The starting design is a 115-residue nanobody modelled against a helical patch of a DUF4936 family protein from Bacillales.

Target: MLTVFIEYKLDTEKRSHALRLLTSMAGRMEAMGAHQYRLMEGLDQPGLFVETFEVETVQIYEEIKANRLADQDFCDCISGGAAKLHVWAFRPA

Starting design: QLQLVESGGGLVQAGGSMRLSCAASRNTGTMRMGWHRQAPGKQRELVAKIVGSYTDYADSVKGRFTISRDNTKNTVYLQMNSLKVEDTAVYYCAAYDYNIARYYWGQGTQVTVSS

Co-folded model of the target and the binder:
């Protein structure tokens, strides 16, 4: 089981649009094989978001990463665009 | 909704090359696009898939087939090289929309590889 983190800062002017897109994100990630999806915003860092979930395989992680980087509508809401969509996977230590 | 139209099939000699095209009626950027094939008397099988820049292939076609996409034309391609008689099948374009858990299929295009 791998833990995935997706981190980005939303462009302030596009926050409302991004939040609308995020209302369906849990369902999309779960359809791709994610479990225990959570969306969080920084307590002391307004506009900084972290999504976290668990996946069973590296292949699921790679497909999700590719799906998210290809999501032009969502990435256009990120300050700095797709280049600032940070996606990492971690094994249990 | 979403319509997929394949083209480029036909007759080709073994060892030859062919490129299939799949035109989508709208943007498919977050969908999994793929090519499947069905030979006579066999089950339909996944040949290649593409999600963003991530590609994967069936073992039987690795190194010979390449899936690619041109998002400006809403088109997915399958470049088939070093074709074998066993590649003879109807080839179908497919799109999987993860948001609604739905498949869309094209009509299929026949590929016939002669020895």
């Amino acid at each position: 089981m791998l833990t995935v983190f997706i981190e980005y800062k939303l462009d302030t002017e596009k926050r409302s649009h991004a939040l609308r897109l995020l209302t369906s994100m849990a369902g999309r990630m779960e359809a791709m094989g994610a479990h225990q999806y959570r969306l969080m915003e920084g307590l002391d860092q307004p506009g900084l978001f972290v999504e976290t979930f668990e996946v069973e395989t590296v292949q699921i992680y790679e497909e999700i990463k590719a799906n998210r980087l290809a999501d032009q509508d969502f990435c256009d809401c990120i300050s700095g665009g797709a280049a600032k969509l940070h996606v990492w996977a971690f094994r249990p230590a | 909704q979403l319509q997929l139209v394949e083209s480029g099939g036909g007759l080709v000699q073994a060892g030859g090359s062919m490129r299939l095209s799949c035109a989508a009626s709208r943007n498919t950027g977050t969908m999994r696009m793929g090519w499947h094939r069905q030979a006579p008397g066999k089950q339909r099988e996944l040949v290649a898939k593409i999600v963003g820049s991530y590609t994967d292939y069936a073992d039987s076609v690795k190194g010979r087939f390449t899936i690619s996409r041109d998002n400006t034309k809403n088109t997915v391609y399958l470049q088939m090289n070093s074709l074998k008689v066993e590649d003879t099948a109807v080839y179908y374009c497919a799109a999987y929309d993860y948001n609604i858990a739905r498949y869309y299929w094209g009509q299929g295009t026949q590929v016939t590889v002669s020895s």

Numbering is sequential along each chain, not by an antibody scheme. Every structure and every effect on binding here is a computational prediction, not a measurement.

In the binder's CDR1, T30 rests against target D71 and makes a backbone hydrogen bond to target N67. In CDR2, K49 forms a salt bridge with target E63, V51 lies against target E63, A66 and N67, and Y54 covers target E62 and E63. In CDR3, Y98 contacts target M32 and hydrogen-bonds to target E63.

All mutations are in the binder. Each variant is built on, and compared with, the template: the best design so far.

## Variant 1

Q: Say we engineer N99D into CDR3, where N99 grazes target R28. Is the prediction a gain, a loss or no real change in binding?

A: A gain, and this becomes the template. D99 forms a salt bridge with target R28, so adding a complementary charge at nearly the same size probably explains it.

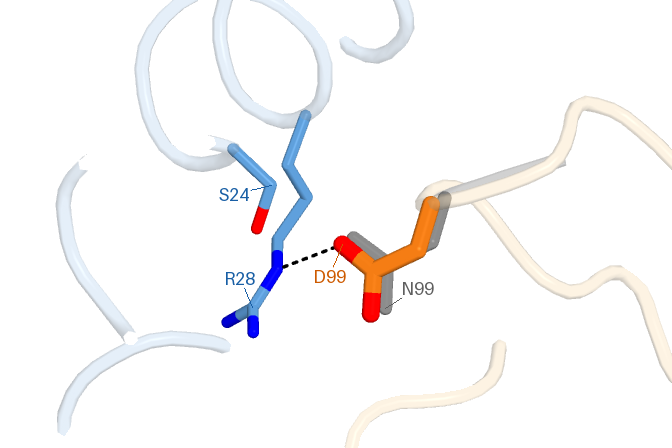
N99D beside target S24 and R28, with the old side chain gray, the new one orange and target residues blue. Dashes in these pictures mark polar contacts in a single prediction; a bond that most other predictions lack is treated as absent in the text.

## Variant 2

Q: Binder G29 skims target A70, Y54 covers target E62 and E63, and D56 has no steady partner. Does G29N+Y54V+D56N lose or gain predicted affinity?

A: It gains predicted affinity and becomes the template. N29 rests on target A70 and hydrogen-bonds to its backbone, V54 meets target A66, and N56 brushes target Q59 and E63. Binder Y98 loses its hydrogen bond to target E63. No single mutation can take the credit.

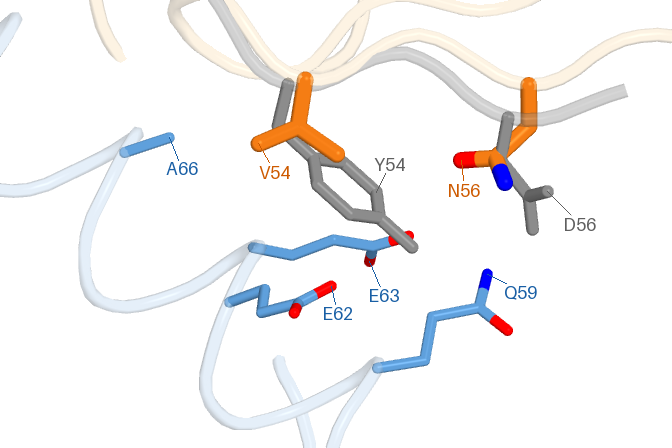
Y54V and D56N with target Q59, E62, E63 and A66.

## Variant 3

Q: Binder M31 makes no steady contact, V51 meets target E63 and N67, and Y98 lies against target R28, A31 and M32. How would you describe the expected impact of M31F+V51Y+Y98R?

A: Strongly negative, most likely, so the template stays. No reliable binding pose emerges. Crowding at position 51 or losing the ring at 98 could be responsible.

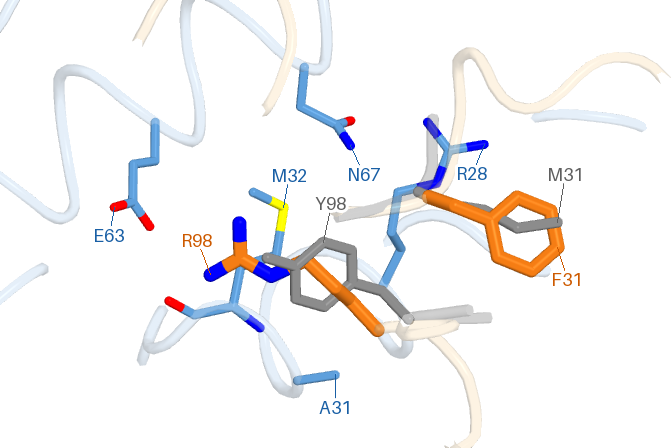
Y98R and M31F overlaid on the template's pose, with target R28, A31, M32, E63 and N67.

## Variant 4

Q: G52 in CDR2 lightly touches target A66 and A70. Does modelled binding get worse or better with G52F?

A: Much worse, most likely, with no dependable pose. A phenyl ring may not fit so close to the target helix, or the loop may need glycine's backbone freedom.

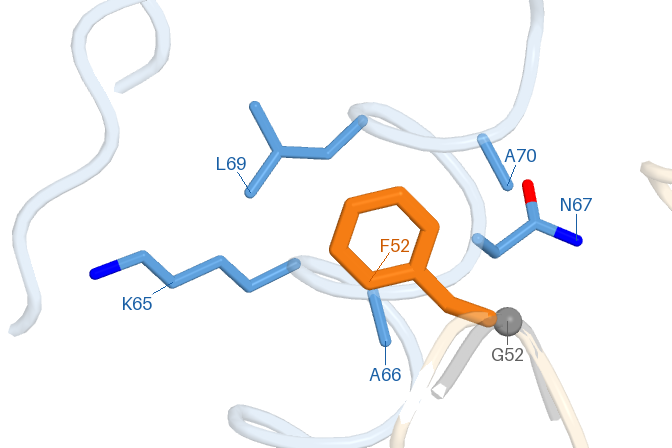
G52F overlaid on the template's pose, with target K65, A66, N67, L69 and A70.

## Variant 5

Q: Say we put G52L at that same spot by target A66 and A70. Gain, loss or no real change in predicted binding?

A: A large loss, again without a convincing pose. Both aliphatic and aromatic replacements fare badly, suggesting a problem of space or backbone shape. G52 stays.

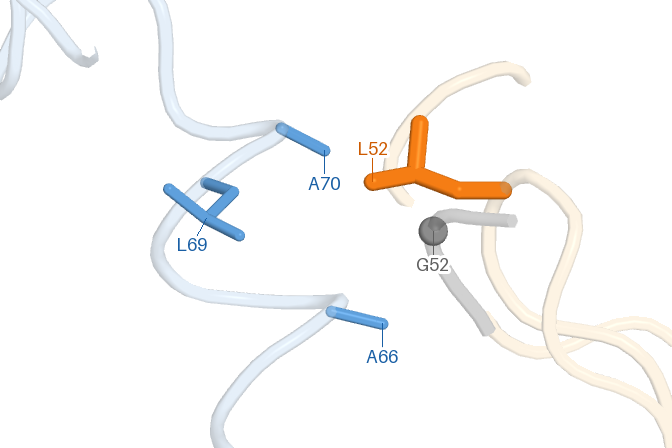
G52L with target A66, L69 and A70.

## Variant 6

Q: Binder S53 grazes target A66, Y96 has no steady partner, and D99 pairs with target R28. Is S53T+Y96F+D99N expected to lose or gain affinity?

A: It is expected to lose affinity and is dropped. T53 still grazes target A66, and F96 finds no partner. N99 touches target R28 without the salt bridge, the likeliest cause given variant 1.

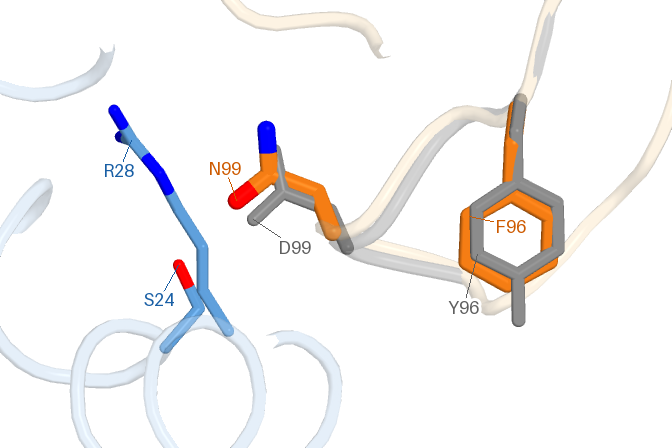
D99N and Y96F with target S24 and R28.

## Variant 7

Q: Binder K49 forms a salt bridge with target E63. What impact would you predict for K49D?

A: Strongly negative, most likely, and K49 stays. The binder cannot be placed with confidence, plausibly because an attractive charge pair gives way to two carboxylates that repel.

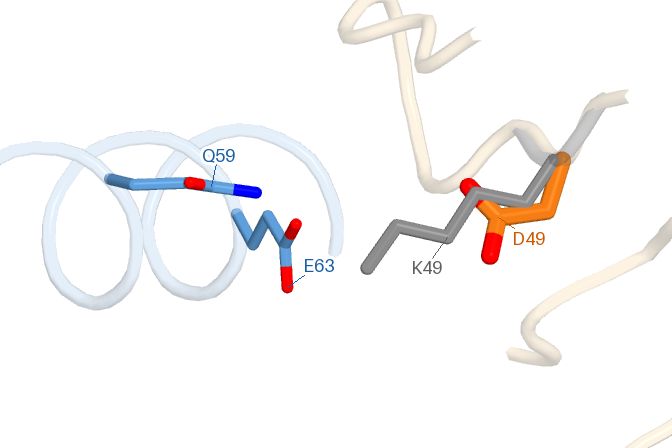
K49D overlaid on the template's pose, with target Q59 and E63.

## Variant 8

Q: S53 in CDR2 just reaches target A66. Does computed binding get worse or better with S53T alone?

A: Most likely neither, so the template is unchanged. T53 keeps the same glancing contact, and its extra methyl group seems to matter little. This points away from S53T as the cause in variant 6.

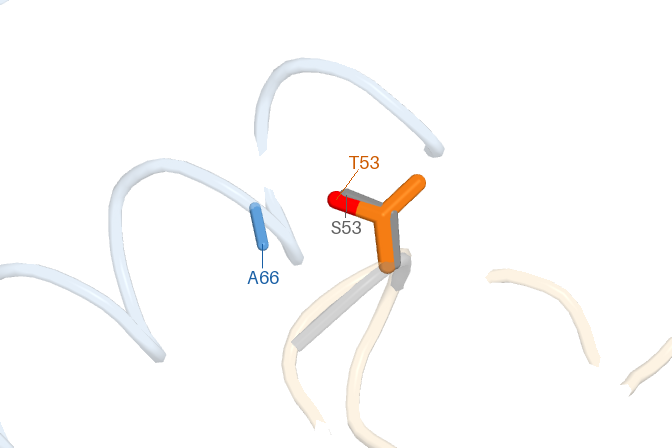
S53T with target A66.

## Variant 9

Q: Binder V54 meets target A66, N56 brushes target Q59 and E63, and D99 pairs with target R28. Say we introduce V54Y+N56D+D99N: a predicted gain, loss or no real change?

A: A loss, and the template stays. Y54 returns to target E62 and E63, D56 has no steady contact, and N99 touches target R28 without a salt bridge. Binder T30 also loses contact with that arginine. The missing charge pair probably contributes.

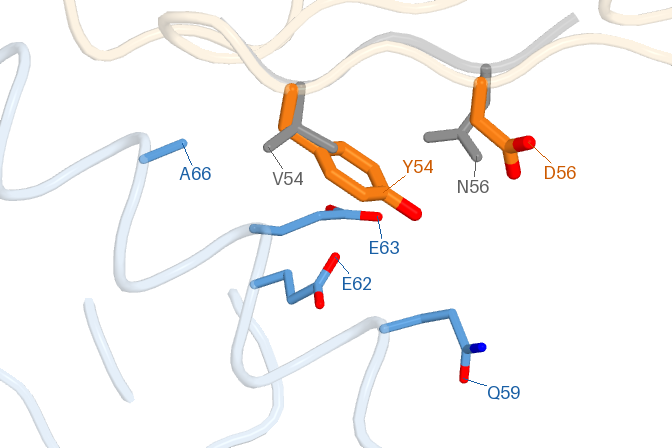
V54Y and N56D with target Q59, E62, E63 and A66.

## Variant 10

Q: Binder N56 skims target Q59 and E63. Does N56D alone lose or gain predicted affinity?

A: Neither, and N56 stays. D56 brushes only target Q59. This peripheral position seems to accept either residue, so variant 2 probably owes its gain to G29N, Y54V or both.

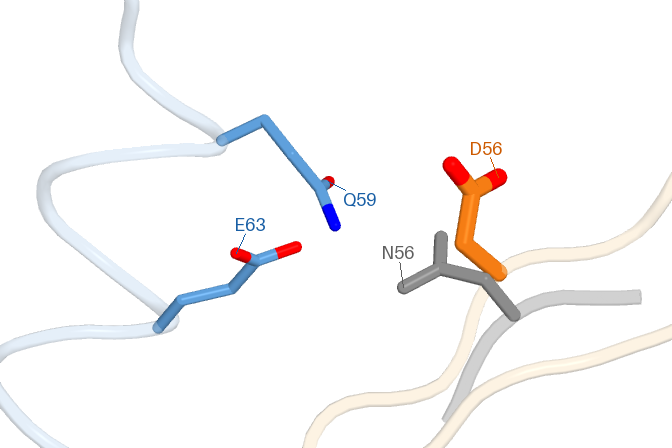
N56D with target Q59 and E63.

## Variant 11

Q: Binder T30 contacts target R28, N67 and D71, V51 meets target E63 and N67, and V54 meets target A66. How would you describe the modelled impact of T30N+V51E+V54Y?

A: Strongly negative, most likely, and it is discarded. No trustworthy pose emerges. E51 would put a negative charge near target E63, a plausible problem, though the other mutations may share the blame.

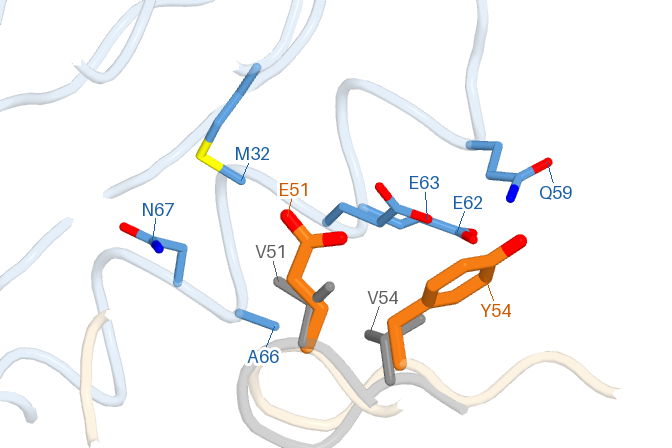
V54Y and V51E overlaid on the template's pose, with target residues including E62, E63, A66 and N67.

## Variant 12

Q: Binder T30 nestles against target R28 and D71, with a backbone hydrogen bond to target N67. Does predicted binding get worse or better with T30Q?

A: Much worse, most likely, so T30 stays. Q30 keeps the backbone bond and the contact with target D71, and adds hydrogen bonds to target R28, N67 and the A70 backbone. These contacts do not explain the result. Perhaps fitting a longer, flexible polar side chain here costs more than its bonds repay.

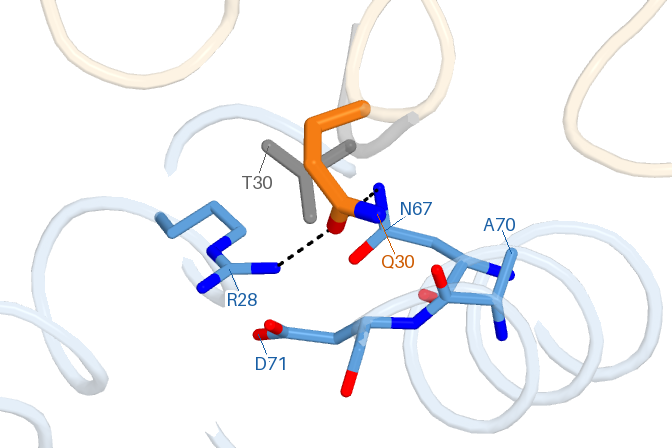
T30Q with target R28, N67, A70 and D71.

## Variant 13

Q: Binder V51 meets target E63 and N67, S53 grazes target A66, and Y98 covers target R28, A31 and M32. Say we make V51I+S53D+Y98R: gain, loss or no real change in computed binding?

A: A large loss, with no reliable pose, and the template stays. Y98R, shared with variant 3, would replace an aromatic ring with a positive charge near target R28. It is a suspect, but neither variant isolates it.

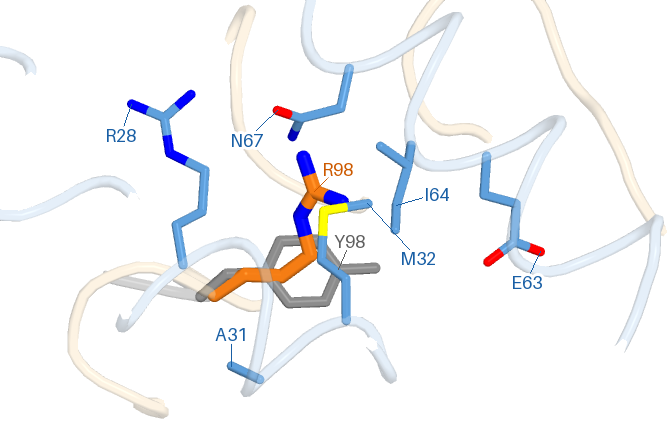
Y98R overlaid on the template's pose, with target residues including R28, A31 and M32.

## Variant 14

Q: Binder N29 hydrogen-bonds to the backbone of target A70, G52 skims target A66 and A70, and D99 pairs with target R28. Does N29D+G52K+D99Y lose or gain modelled affinity?

A: It loses modelled affinity sharply and is dropped. No convincing complex is found. Replacing G52 and removing the charge at 99 are each unfavorable in earlier variants, so both may contribute.

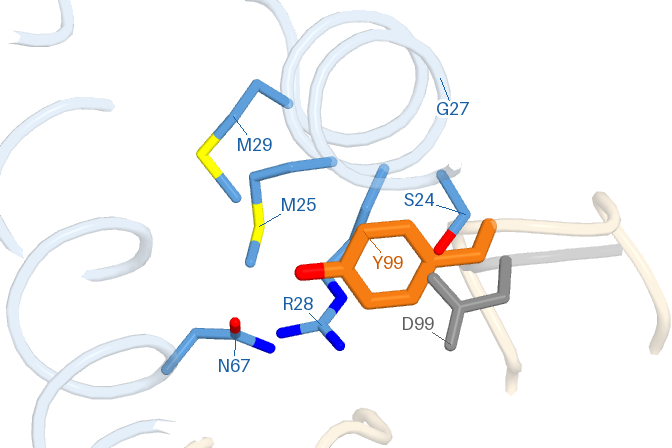
D99Y overlaid on the template's pose, with target residues including S24, G27 and R28.

## Variant 15

Q: Binder V51 lies against target E63 and N67, S53 brushes target A66, and D99 pairs with target R28. What impact do you expect from V51K+S53W+D99W?

A: Strongly negative, most likely, leaving the template unchanged. The pose is too uncertain to read. Tryptophan cannot keep the salt bridge, and three larger side chains may crowd the interface.

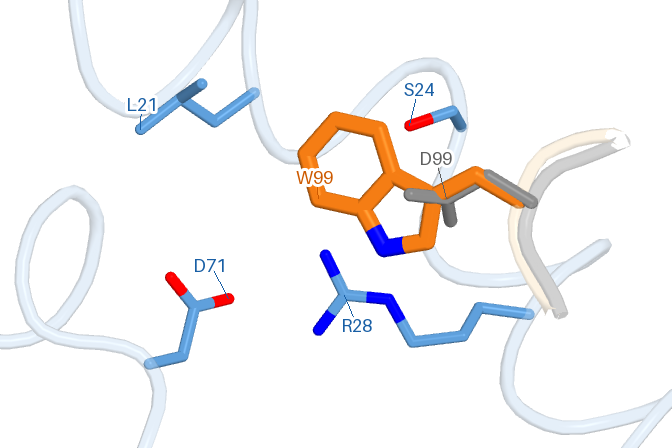
D99W overlaid on the template's pose, with target L21, S24, R28 and D71.

## Variant 16

Q: A101 in CDR3 has no steady contact with the target. Does predicted binding get worse or better with A101K?

A: Better, most likely, and this becomes the template. K101 lies against target A31. No salt bridge appears, so the benefit may come from lysine's long hydrocarbon stem reaching a surface that alanine cannot.

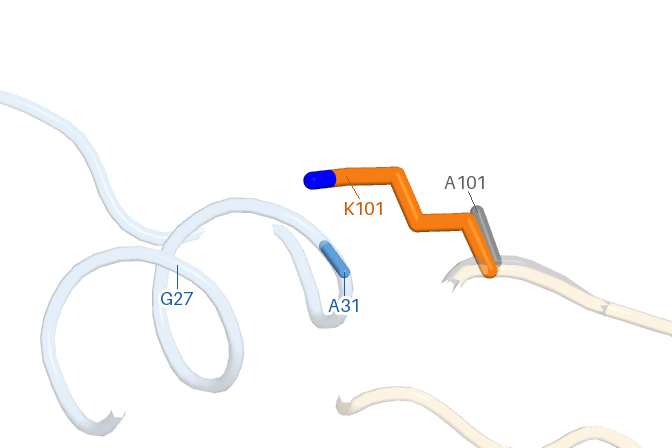
A101K with target G27 and A31.

## Variant 17

Q: In this template, binder V51 rests against target E63. Say we engineer V51N: a predicted gain, loss or no real change?

A: A loss, so V51 stays. N51 hydrogen-bonds to target N67, but the salt bridge between binder K49 and target E63 disappears. Valine's nonpolar contact may help hold that pair in place.

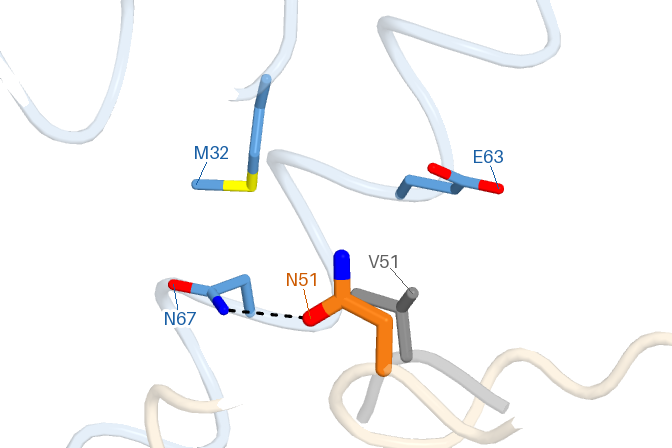
V51N with target M32, E63 and N67.

## What the target wants

The best design is variant 16, carrying G29N+Y54V+D56N+N99D+A101K. Its predicted binding is far better than the starting design's, and its interface is modelled with moderate confidence.

Final design: QLQLVESGGGLVQAGGSMRLSCAASRNTNTMRMGWHRQAPGKQRELVAKIVGSVTNYADSVKGRFTISRDNTKNTVYLQMNSLKVEDTAVYYCAAYDYDIKRYYWGQGTQVTVSS

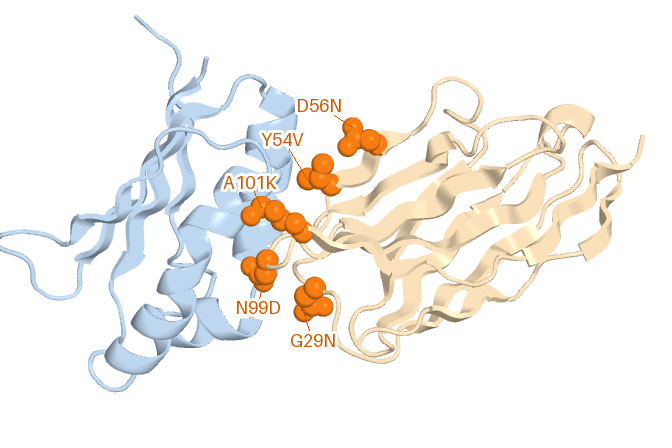
The whole final complex, with the target pale blue, the binder pale orange and side chains that differ from the start as orange spheres.

The predictions favor two complementary charges on the binder: positive K49 for target E63, and negative D99 for target R28. They also favor compact binder residues facing the target's E62 to D71 stretch: threonine at 30, nonpolar valine at 51 and glycine at 52. Binder N29, against target A70, and V54, against target E62 and A66, arrive together, so their separate worth is unknown. Around target A31 and M32, the favored design offers aromatic Y98, with long K101 also reaching A31. Binder positions 53 and 56 tolerate the conservative swaps tried.

The predictions argue against reversing the charge at 49, neutralizing 99, adding bulk at 52, lengthening 30 to glutamine or putting polar asparagine at 51. Arginine at 98 is suspect, though tested only in combination. At positions 30 and 51, new hydrogen bonds accompany worse predicted binding, so fit and charge pairing appear to be better guides than hydrogen bonds alone.